Nanobody substitutions against a bacterial AraC family transcriptional regulator

The target, an AraC family transcriptional regulator: MSAELLIAERFALDDLSFVEMVVWQLEAPVAGCEHALKYRLAYVIEGRCVVRYDNEAGKGDHRHIGGREMQYTFRSLDALQIDFWSDVSEREARK

The starting nanobody, numbered sequentially along its chain: QVQLVESGGGLVQAGDSLRVSCAGSGFTFIPLRMGWFRQAPGKEREFVASINIFGNTDYADSVRGRFTISRDNAESMMYLQMNSLKPEDTAVYYCAATLGIIRDVGSPENYKYWGQGTQVTVSS

Backbone model:
Amino acid sequence: MSAELLIAERFALDDLSFVEMVVWQLEAPVAGCEHALKYRLAYVIEGRCVVRYDNEAGKGDHRHIGGREMQYTFRSLDALQIDFWSDVSEREARK
Amino acid sequence: QVQLVESGGGLVQAGDSLRVSCAGSGFTFIPLRMGWFRQAPGKEREFVASINIFGNTDYADSVRGRFTISRDNAESMMYLQMNSLKPEDTAVYYCAATLGIIRDVGSPENYKYWGQGTQVTVSS
């Protein structure tokens, strides 16, 4: 067994925006990481990804806000979720 | 696999305080919002209070100022501190949770997960 799907959900926020959350548990560390949780959390408005947390590209844990890419320090799945929703909530308040 | 279990209900006198708890298990992600609802015999289930993952709260007018909702995300716990209890607070109290954003936090149909309830009885 090489991977287990932990969550794959999409939440529509309105007609033009949604959140997608996909997390896999691997039996070995994700490429570029020291932990085995492979994930992509995305907040999309009008087809543009505004907030993204992912580690699927082999470059380790990353956070994308608008056009800026930043290294992300992974602490736990709980912390990942809180950090992501915090960014999403901040952007939702601007709408 | 997801479970919510309420505890702490009981029989108290009017004016007393009581704290009920909700223990969650089986969640991959912390619920974005959790809430308390209550149902008295012969009545519809009604909203009491809710709290989102960041600690922002909402209360029904009938309990505002007397009840305090809180949660511990790390321990998957939610609490309802009920002060100045009245006989009309007598009900089965239900814990509820959802993983996603909801617009109407007071509508039971917007919560995906529910506990079995704990009885709170307030005698005069």
């Amino acid at each position: 067994m090489s991977a287990e799907l932990l969550i794959a959900e999409r939440f529509a926020l309105d007609d033009l925006s949604f959140v997608e959350m996909v997390v896999w548990q691997l039996e070995a560390p994700v490429a570029g990481c020291e932990h085995a949780l492979k994930y992509r959390l995305a907040y999309v408005i009008e087809g543009r990804c505004v907030v993204r947390y992912d580690n699927e590209a082999g470059k380790g844990d990353h956070r994308h806000i608008g056009g800026r890419e930043m290294q992300y320090t992974f602490r736990s799945l709980d912390a990942l979720q809180i950090d992501f929703w915090s960014d999403v909530s901040e952007r939702e308040a601007r709408k | 696999q997801v479970q919510l279990v309420e505890s702490g209900g009981g029989l108290v006198q009017a004016g007393d305080s009581l704290r009920v708890s909700c223990a969650g298990s089986g969640f991959t992600f912390i619920p974005l919002r959790m809430g308390w609802f209550r149902q008295a015999p012969g009545k519809e289930r009604e909203f009491v209070a809710s709290i989102n993952i960041f600690g922002n709260t909402d209360y029904a007018d009938s309990v505002r100022g007397r009840f305090t909702i809180s949660r511990d995300n790390a321990e998957s716990m939610m609490y309802l501190q009920m002060n100045s209890l009245k006989p009309e607070d007598t009900a089965v109290y239900y814990c509820a949770a959802t993983l996603g954003i909801i617009r109407d936090v007071g509508s039971p149909e917007n919560y995906k997960y529910w506990g079995q309830g704990t009885q709170v009885t307030v005698s005069s």

Every structure and outcome here is computed, with the effect of each change judged from a predicted interface and not from measurement.

What happens if the starting nanobody takes T28M and I30T in CDR1 and F54L in CDR2?

Result: The mutant is a poorer predicted binder. Originally, T28 hydrogen-bonds to the backbone of target L6, I30 rests against target D78, and F54 against target W85 and S86. The mutant cannot be placed reliably, so the cause is unclear.

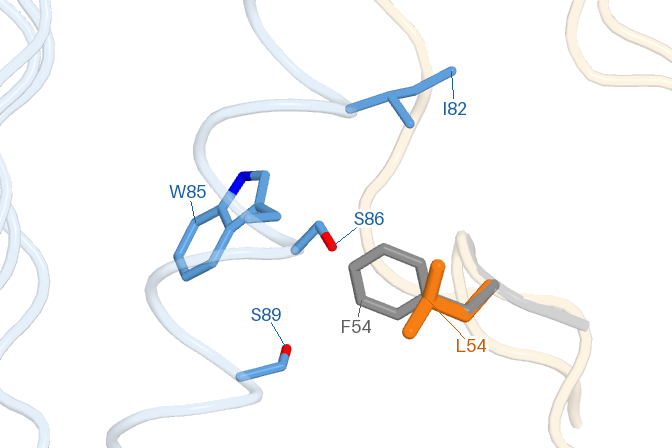
F54L on the earlier pose near target I82, W85, S86 and S89, with the old side chain gray, the new orange and the target blue. The close-ups each come from a single predicted structure, whose polar contacts are dashed; the discussion ignores those that don't recur across predictions.

What about F29V and L32I, both in CDR1?

Result: Predicted binding is about unchanged, and the starting design remains the baseline. F29 reaches target I7, M21, V23, L41, L77 and Q81, whereas V29 meets only I7 and F11. I32 keeps the contact with target W85. The large ring seems dispensable.

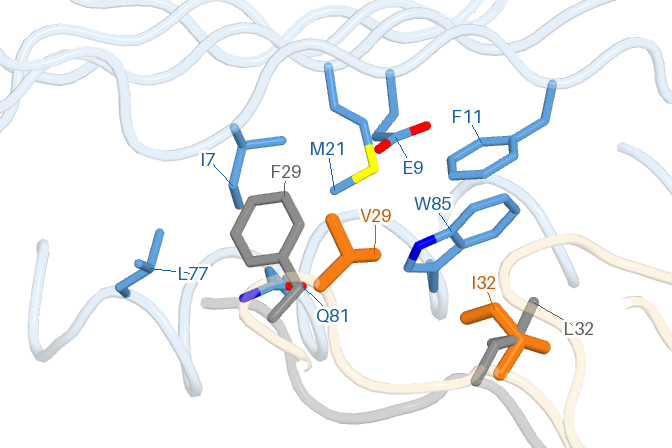
F29V and L32I with target I7, F11, Q81 and W85.

Suppose T28N and I30L accompany F54L?

Result: This is a better predicted binder and becomes the baseline. N28 gives up the hydrogen bond to target L6, but L30 adds target I82 while keeping D78 and a backbone hydrogen bond to Q81. L54 preserves the old contacts, and binder I53 gains target W85. Fuller hydrophobic coverage of the target helix may explain the gain.

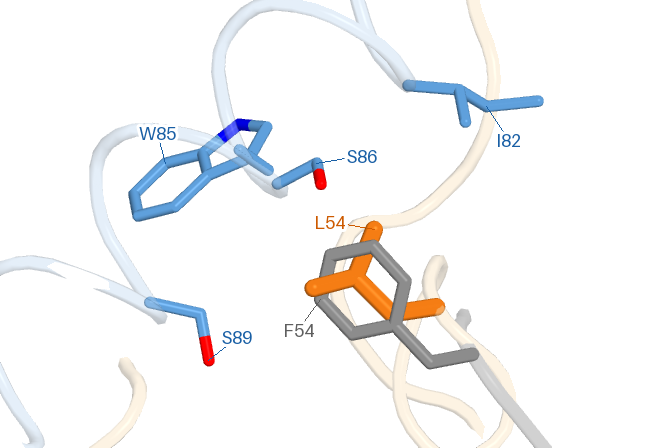
F54L with target I82, W85, S86 and S89.

How does this baseline respond to F29V with L32V?

Result: The pair makes a better predicted binder, and both are kept. Position 29 leaves target L77 and Q81 to lie against strand residues I7 and E9, while V32 still meets target W85. Small side chains appear sufficient, though the contacts do not explain the improvement.

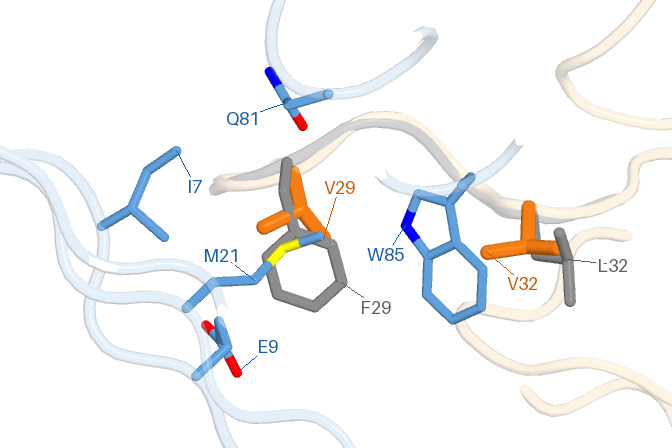
F29V and L32V with target I7, E9, Q81 and W85, the old binder laid onto the new pose.

Now to CDR3: what do T98V and G100N do?

Result: They give a far better predicted binder, the new baseline. Neither old residue touches the target consistently, nor does V98, but N100 hydrogen-bonds to the backbone of target A12. An amide suits a strand's exposed backbone, and replacing glycine may steady the loop, although V98 could also contribute indirectly.

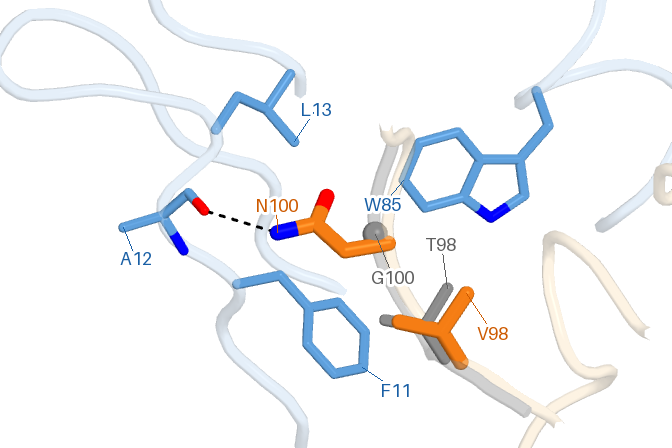
G100N and T98V with target F11, A12, L13 and W85.

What follows from placing rings in CDR1 and CDR2 with N28F and L54H?

Result: A poorer predicted binder, so neither is kept. N28 only grazes the target, whereas F28 lies against L6, I7 and L77. L54 touches target S86, and H54 adds W85 and hydrogen bonds to the helix backbone. These richer contacts leave the decline unexplained.

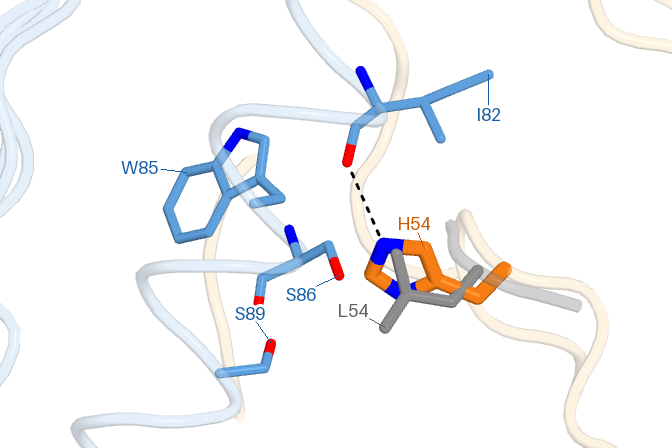
L54H with target I82, W85, S86 and S89.

How do L30F, I53W and L54V fare along the target helix?

Result: The mutant is a far poorer predicted binder, and the baseline stands. L30 and I53 share target I82, with L54 nearby on S86. Two large rings might crowd this patch, but no dependable pose is available to show it.

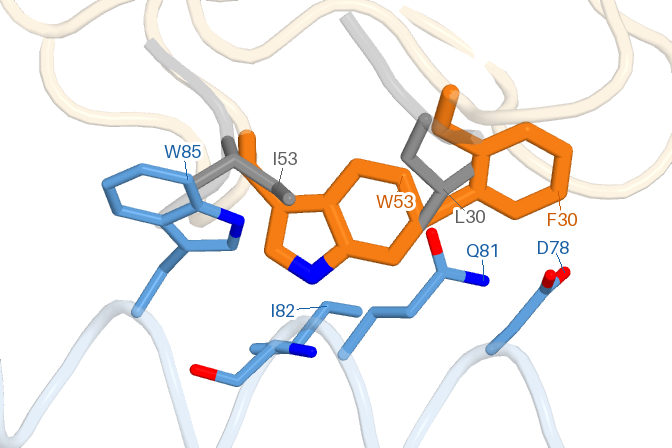
L30F and I53W on the earlier pose near target D78, Q81, I82 and W85.

What if leucine and asparagine trade places, in L30N and N100L?

Result: This too is a far poorer predicted binder and is set aside. Its placement is uncertain, but chemistry suggests two costs: N30 offers target I82 less hydrophobic surface, and a leucine side chain cannot hydrogen-bond to target A12.

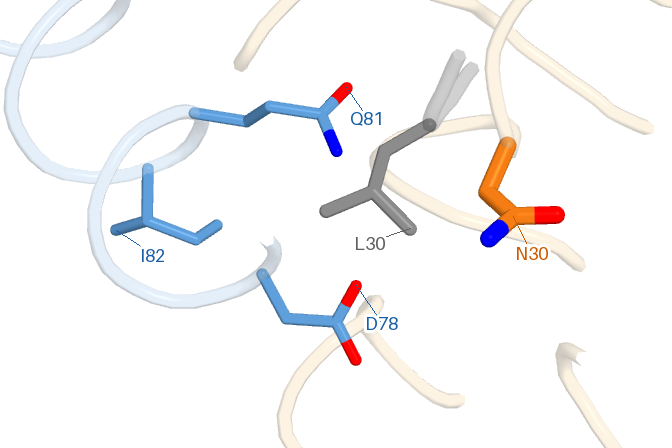
L30N with target D78, Q81 and I82.

What is the effect of V32P with L54F?

Result: A far poorer predicted binder emerges, and the baseline holds. The nanobody shifts, with position 32 moving from target W85 to F11, and position 54 from S86 to W85, V88, S89 and E92. Binder L30, I53 and L99 lose target D78, I82 and F11, respectively. Proline's backbone constraint could be involved.

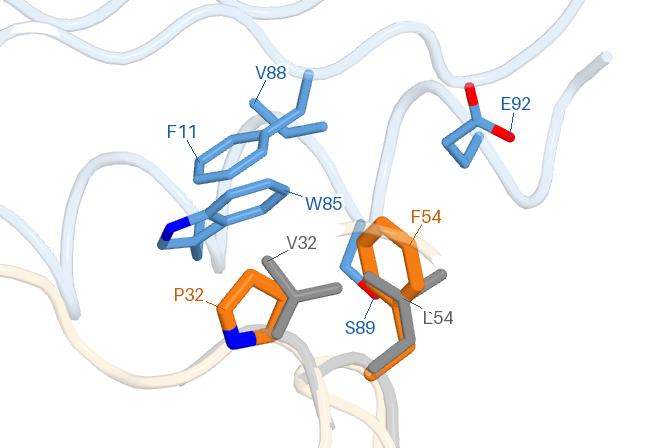
L54F and V32P with target F11, W85, V88, S89 and E92, the old binder laid onto the new pose.

And restoring two starting residues, through N28T and L54F?

Result: The reversion is a far poorer predicted binder and is dropped. T28 settles against target L6 and I7, and F54 adds W85 and S89. However, binder I53 loses target W85 and binder N100 loses its bond to A12, which may outweigh those gains.

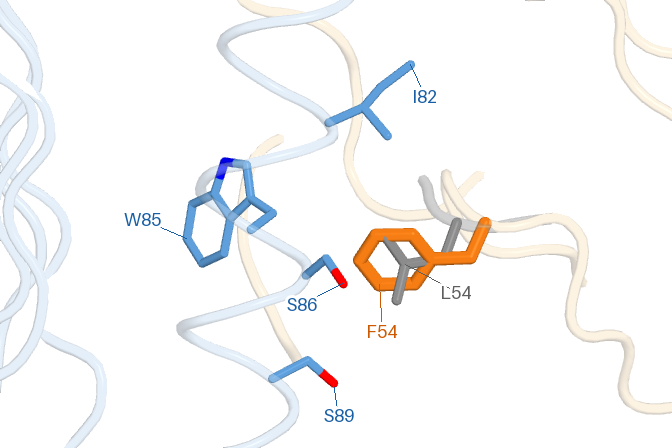
L54F with target I82, W85, S86 and S89.

Where do L30S, V32I and I101H lead?

Result: To a far poorer predicted binder, with no trustworthy pose and no change of baseline. L30 covers target I82, while V32 and CDR3's I101 both touch target W85. Serine and histidine may be too polar for these hydrophobic partners.

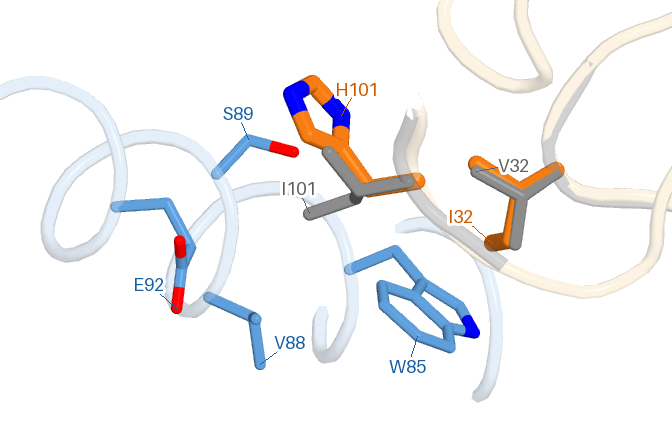
I101H and V32I on the earlier pose near target W85, V88, S89 and E92.

What about the larger side chains of L30W, V32M and L54F?

Result: They yield a far poorer predicted binder and are discarded. All three replace residues already against the helix, at target I82, W85 and S86. Crowding is plausible but conjectural, since the mutant's position is unresolved.

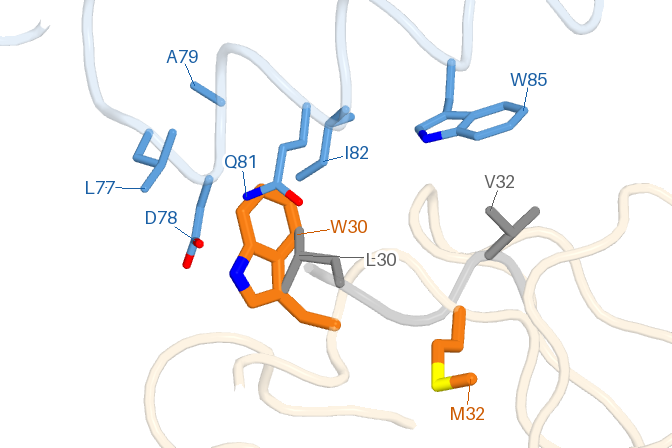
L30W and V32M on the earlier pose near target D78, Q81, I82 and W85.

How does the interface take L30I with I53S?

Result: The mutant is a far poorer predicted binder, leaving the baseline in place. I30 keeps all of leucine's contacts, but S53 loses target W85 and only brushes I82. Binder N100 also loses its bond to target A12. Lost hydrophobic bulk at 53 is a likely, though not isolated, cause.

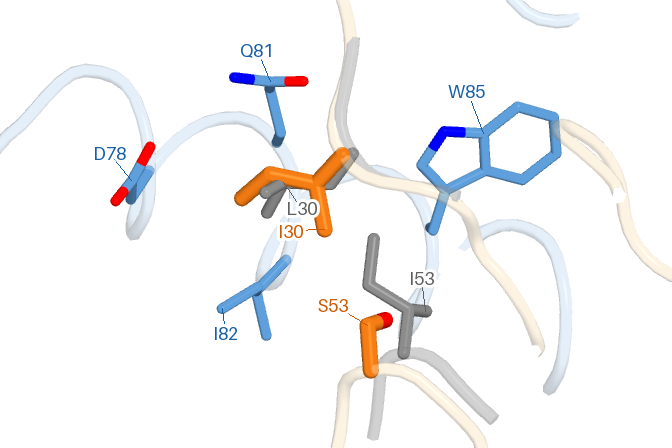
L30I and I53S with target D78, Q81, I82 and W85.

What comes of L30F, L54K and I101L, one in each loop?

Result: A far poorer predicted binder, which is not retained. Lysine brings a charge where L54 meets target S86, and leucine changes the branching where I101 meets target W85 and E92. Without a credible pose, their effects remain unknown.

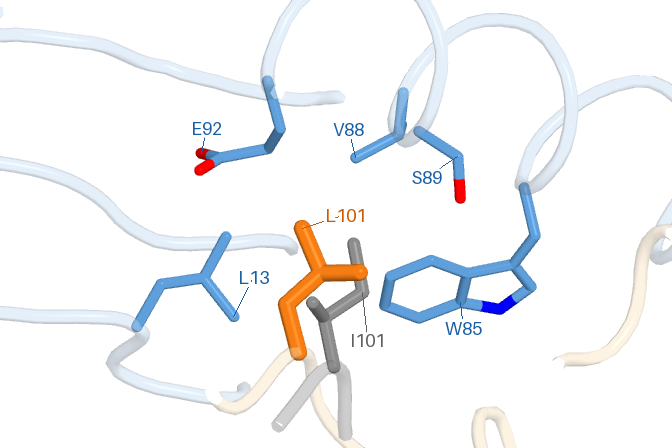
I101L with target L13, W85, V88, S89 and E92.

And L30F with I101L, leaving position 54 alone?

Result: The mutant is still a far poorer predicted binder and is dropped, so the loss does not require lysine. F30 keeps leucine's contacts, but the pose shifts and L101 leaves target W85 and E92 for A12 and L13. Binder V32 loses target W85, and I53 loses I82. Shape seems to matter even among hydrophobic residues.

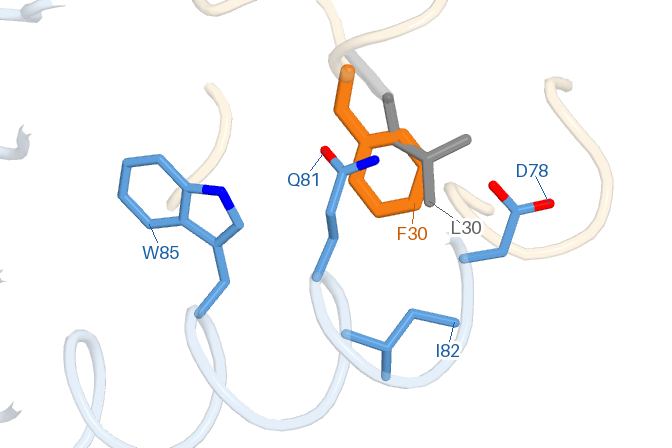
L30F with target D78, Q81, I82 and W85.

What do L54T, L99Y and N100L do together?

Result: They make a far poorer predicted binder, and none is kept. T54 still touches target S86 and Y99 still touches F11. L100 also leans on F11 but forfeits the bond to target A12, a plausible cost despite new contacts from binder N28.

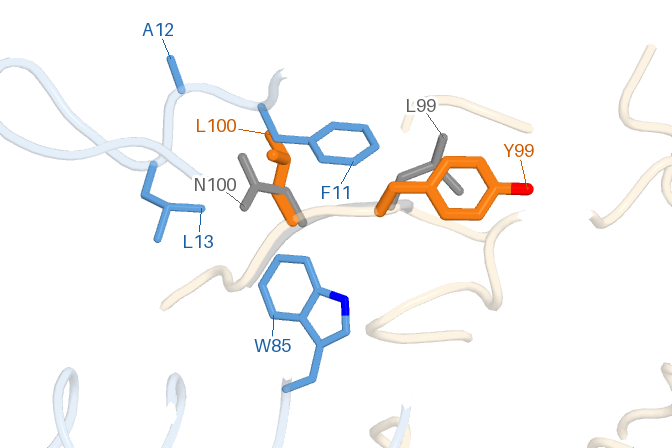
N100L and L99Y with target F11, A12, L13 and W85.

What happens with N28D and L30F in CDR1?

Result: This mutant is a far poorer predicted binder, and the baseline stays. Aspartate could be repelled by target E9, which N28 skims, and phenylalanine may fit the helix less well than L30. The pose is too uncertain to test either idea.

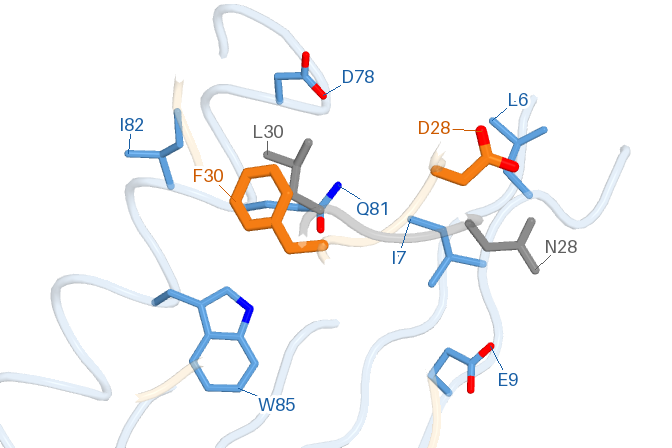
L30F and N28D with target L6, I7, E9, D78, Q81 and I82.

The best design carries T28N, F29V, I30L, L32V, F54L, T98V and G100N. It has a confidently modelled interface and is a far better predicted binder than the start.

Its sequence: QVQLVESGGGLVQAGDSLRVSCAGSGFNVLPVRMGWFRQAPGKEREFVASINILGNTDYADSVRGRFTISRDNAESMMYLQMNSLKPEDTAVYYCAAVLNIIRDVGSPENYKYWGQGTQVTVSS

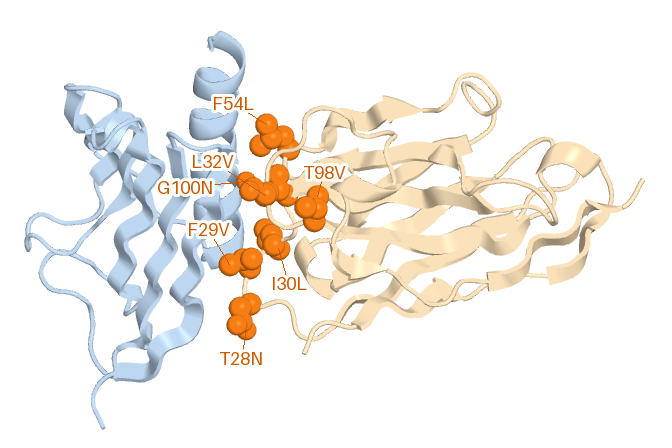
The final complex, with the target pale blue, the binder pale orange and the changed side chains as orange spheres.

For this target, the predictions favor medium-sized aliphatic side chains along the helix: binder L30 against target D78, Q81 and I82, I53 against I82 and W85, V32 and I101 against W85, and L54 against S86. On the strand, they favor binder V29 against target I7, L99 against F11, and an asparagine at 100 that hydrogen-bonds to the backbone of A12.

They disfavor mutants with rings or small polar residues at binder position 30, serine at 53, leucine at 100, or replacements for L54 and I101. Because substitutions always come in groups, these are patterns and not verdicts on single residues. Extra contacts alone do not ensure better predicted binding, and keeping the helix packing together with the bond to target A12 appears to matter more.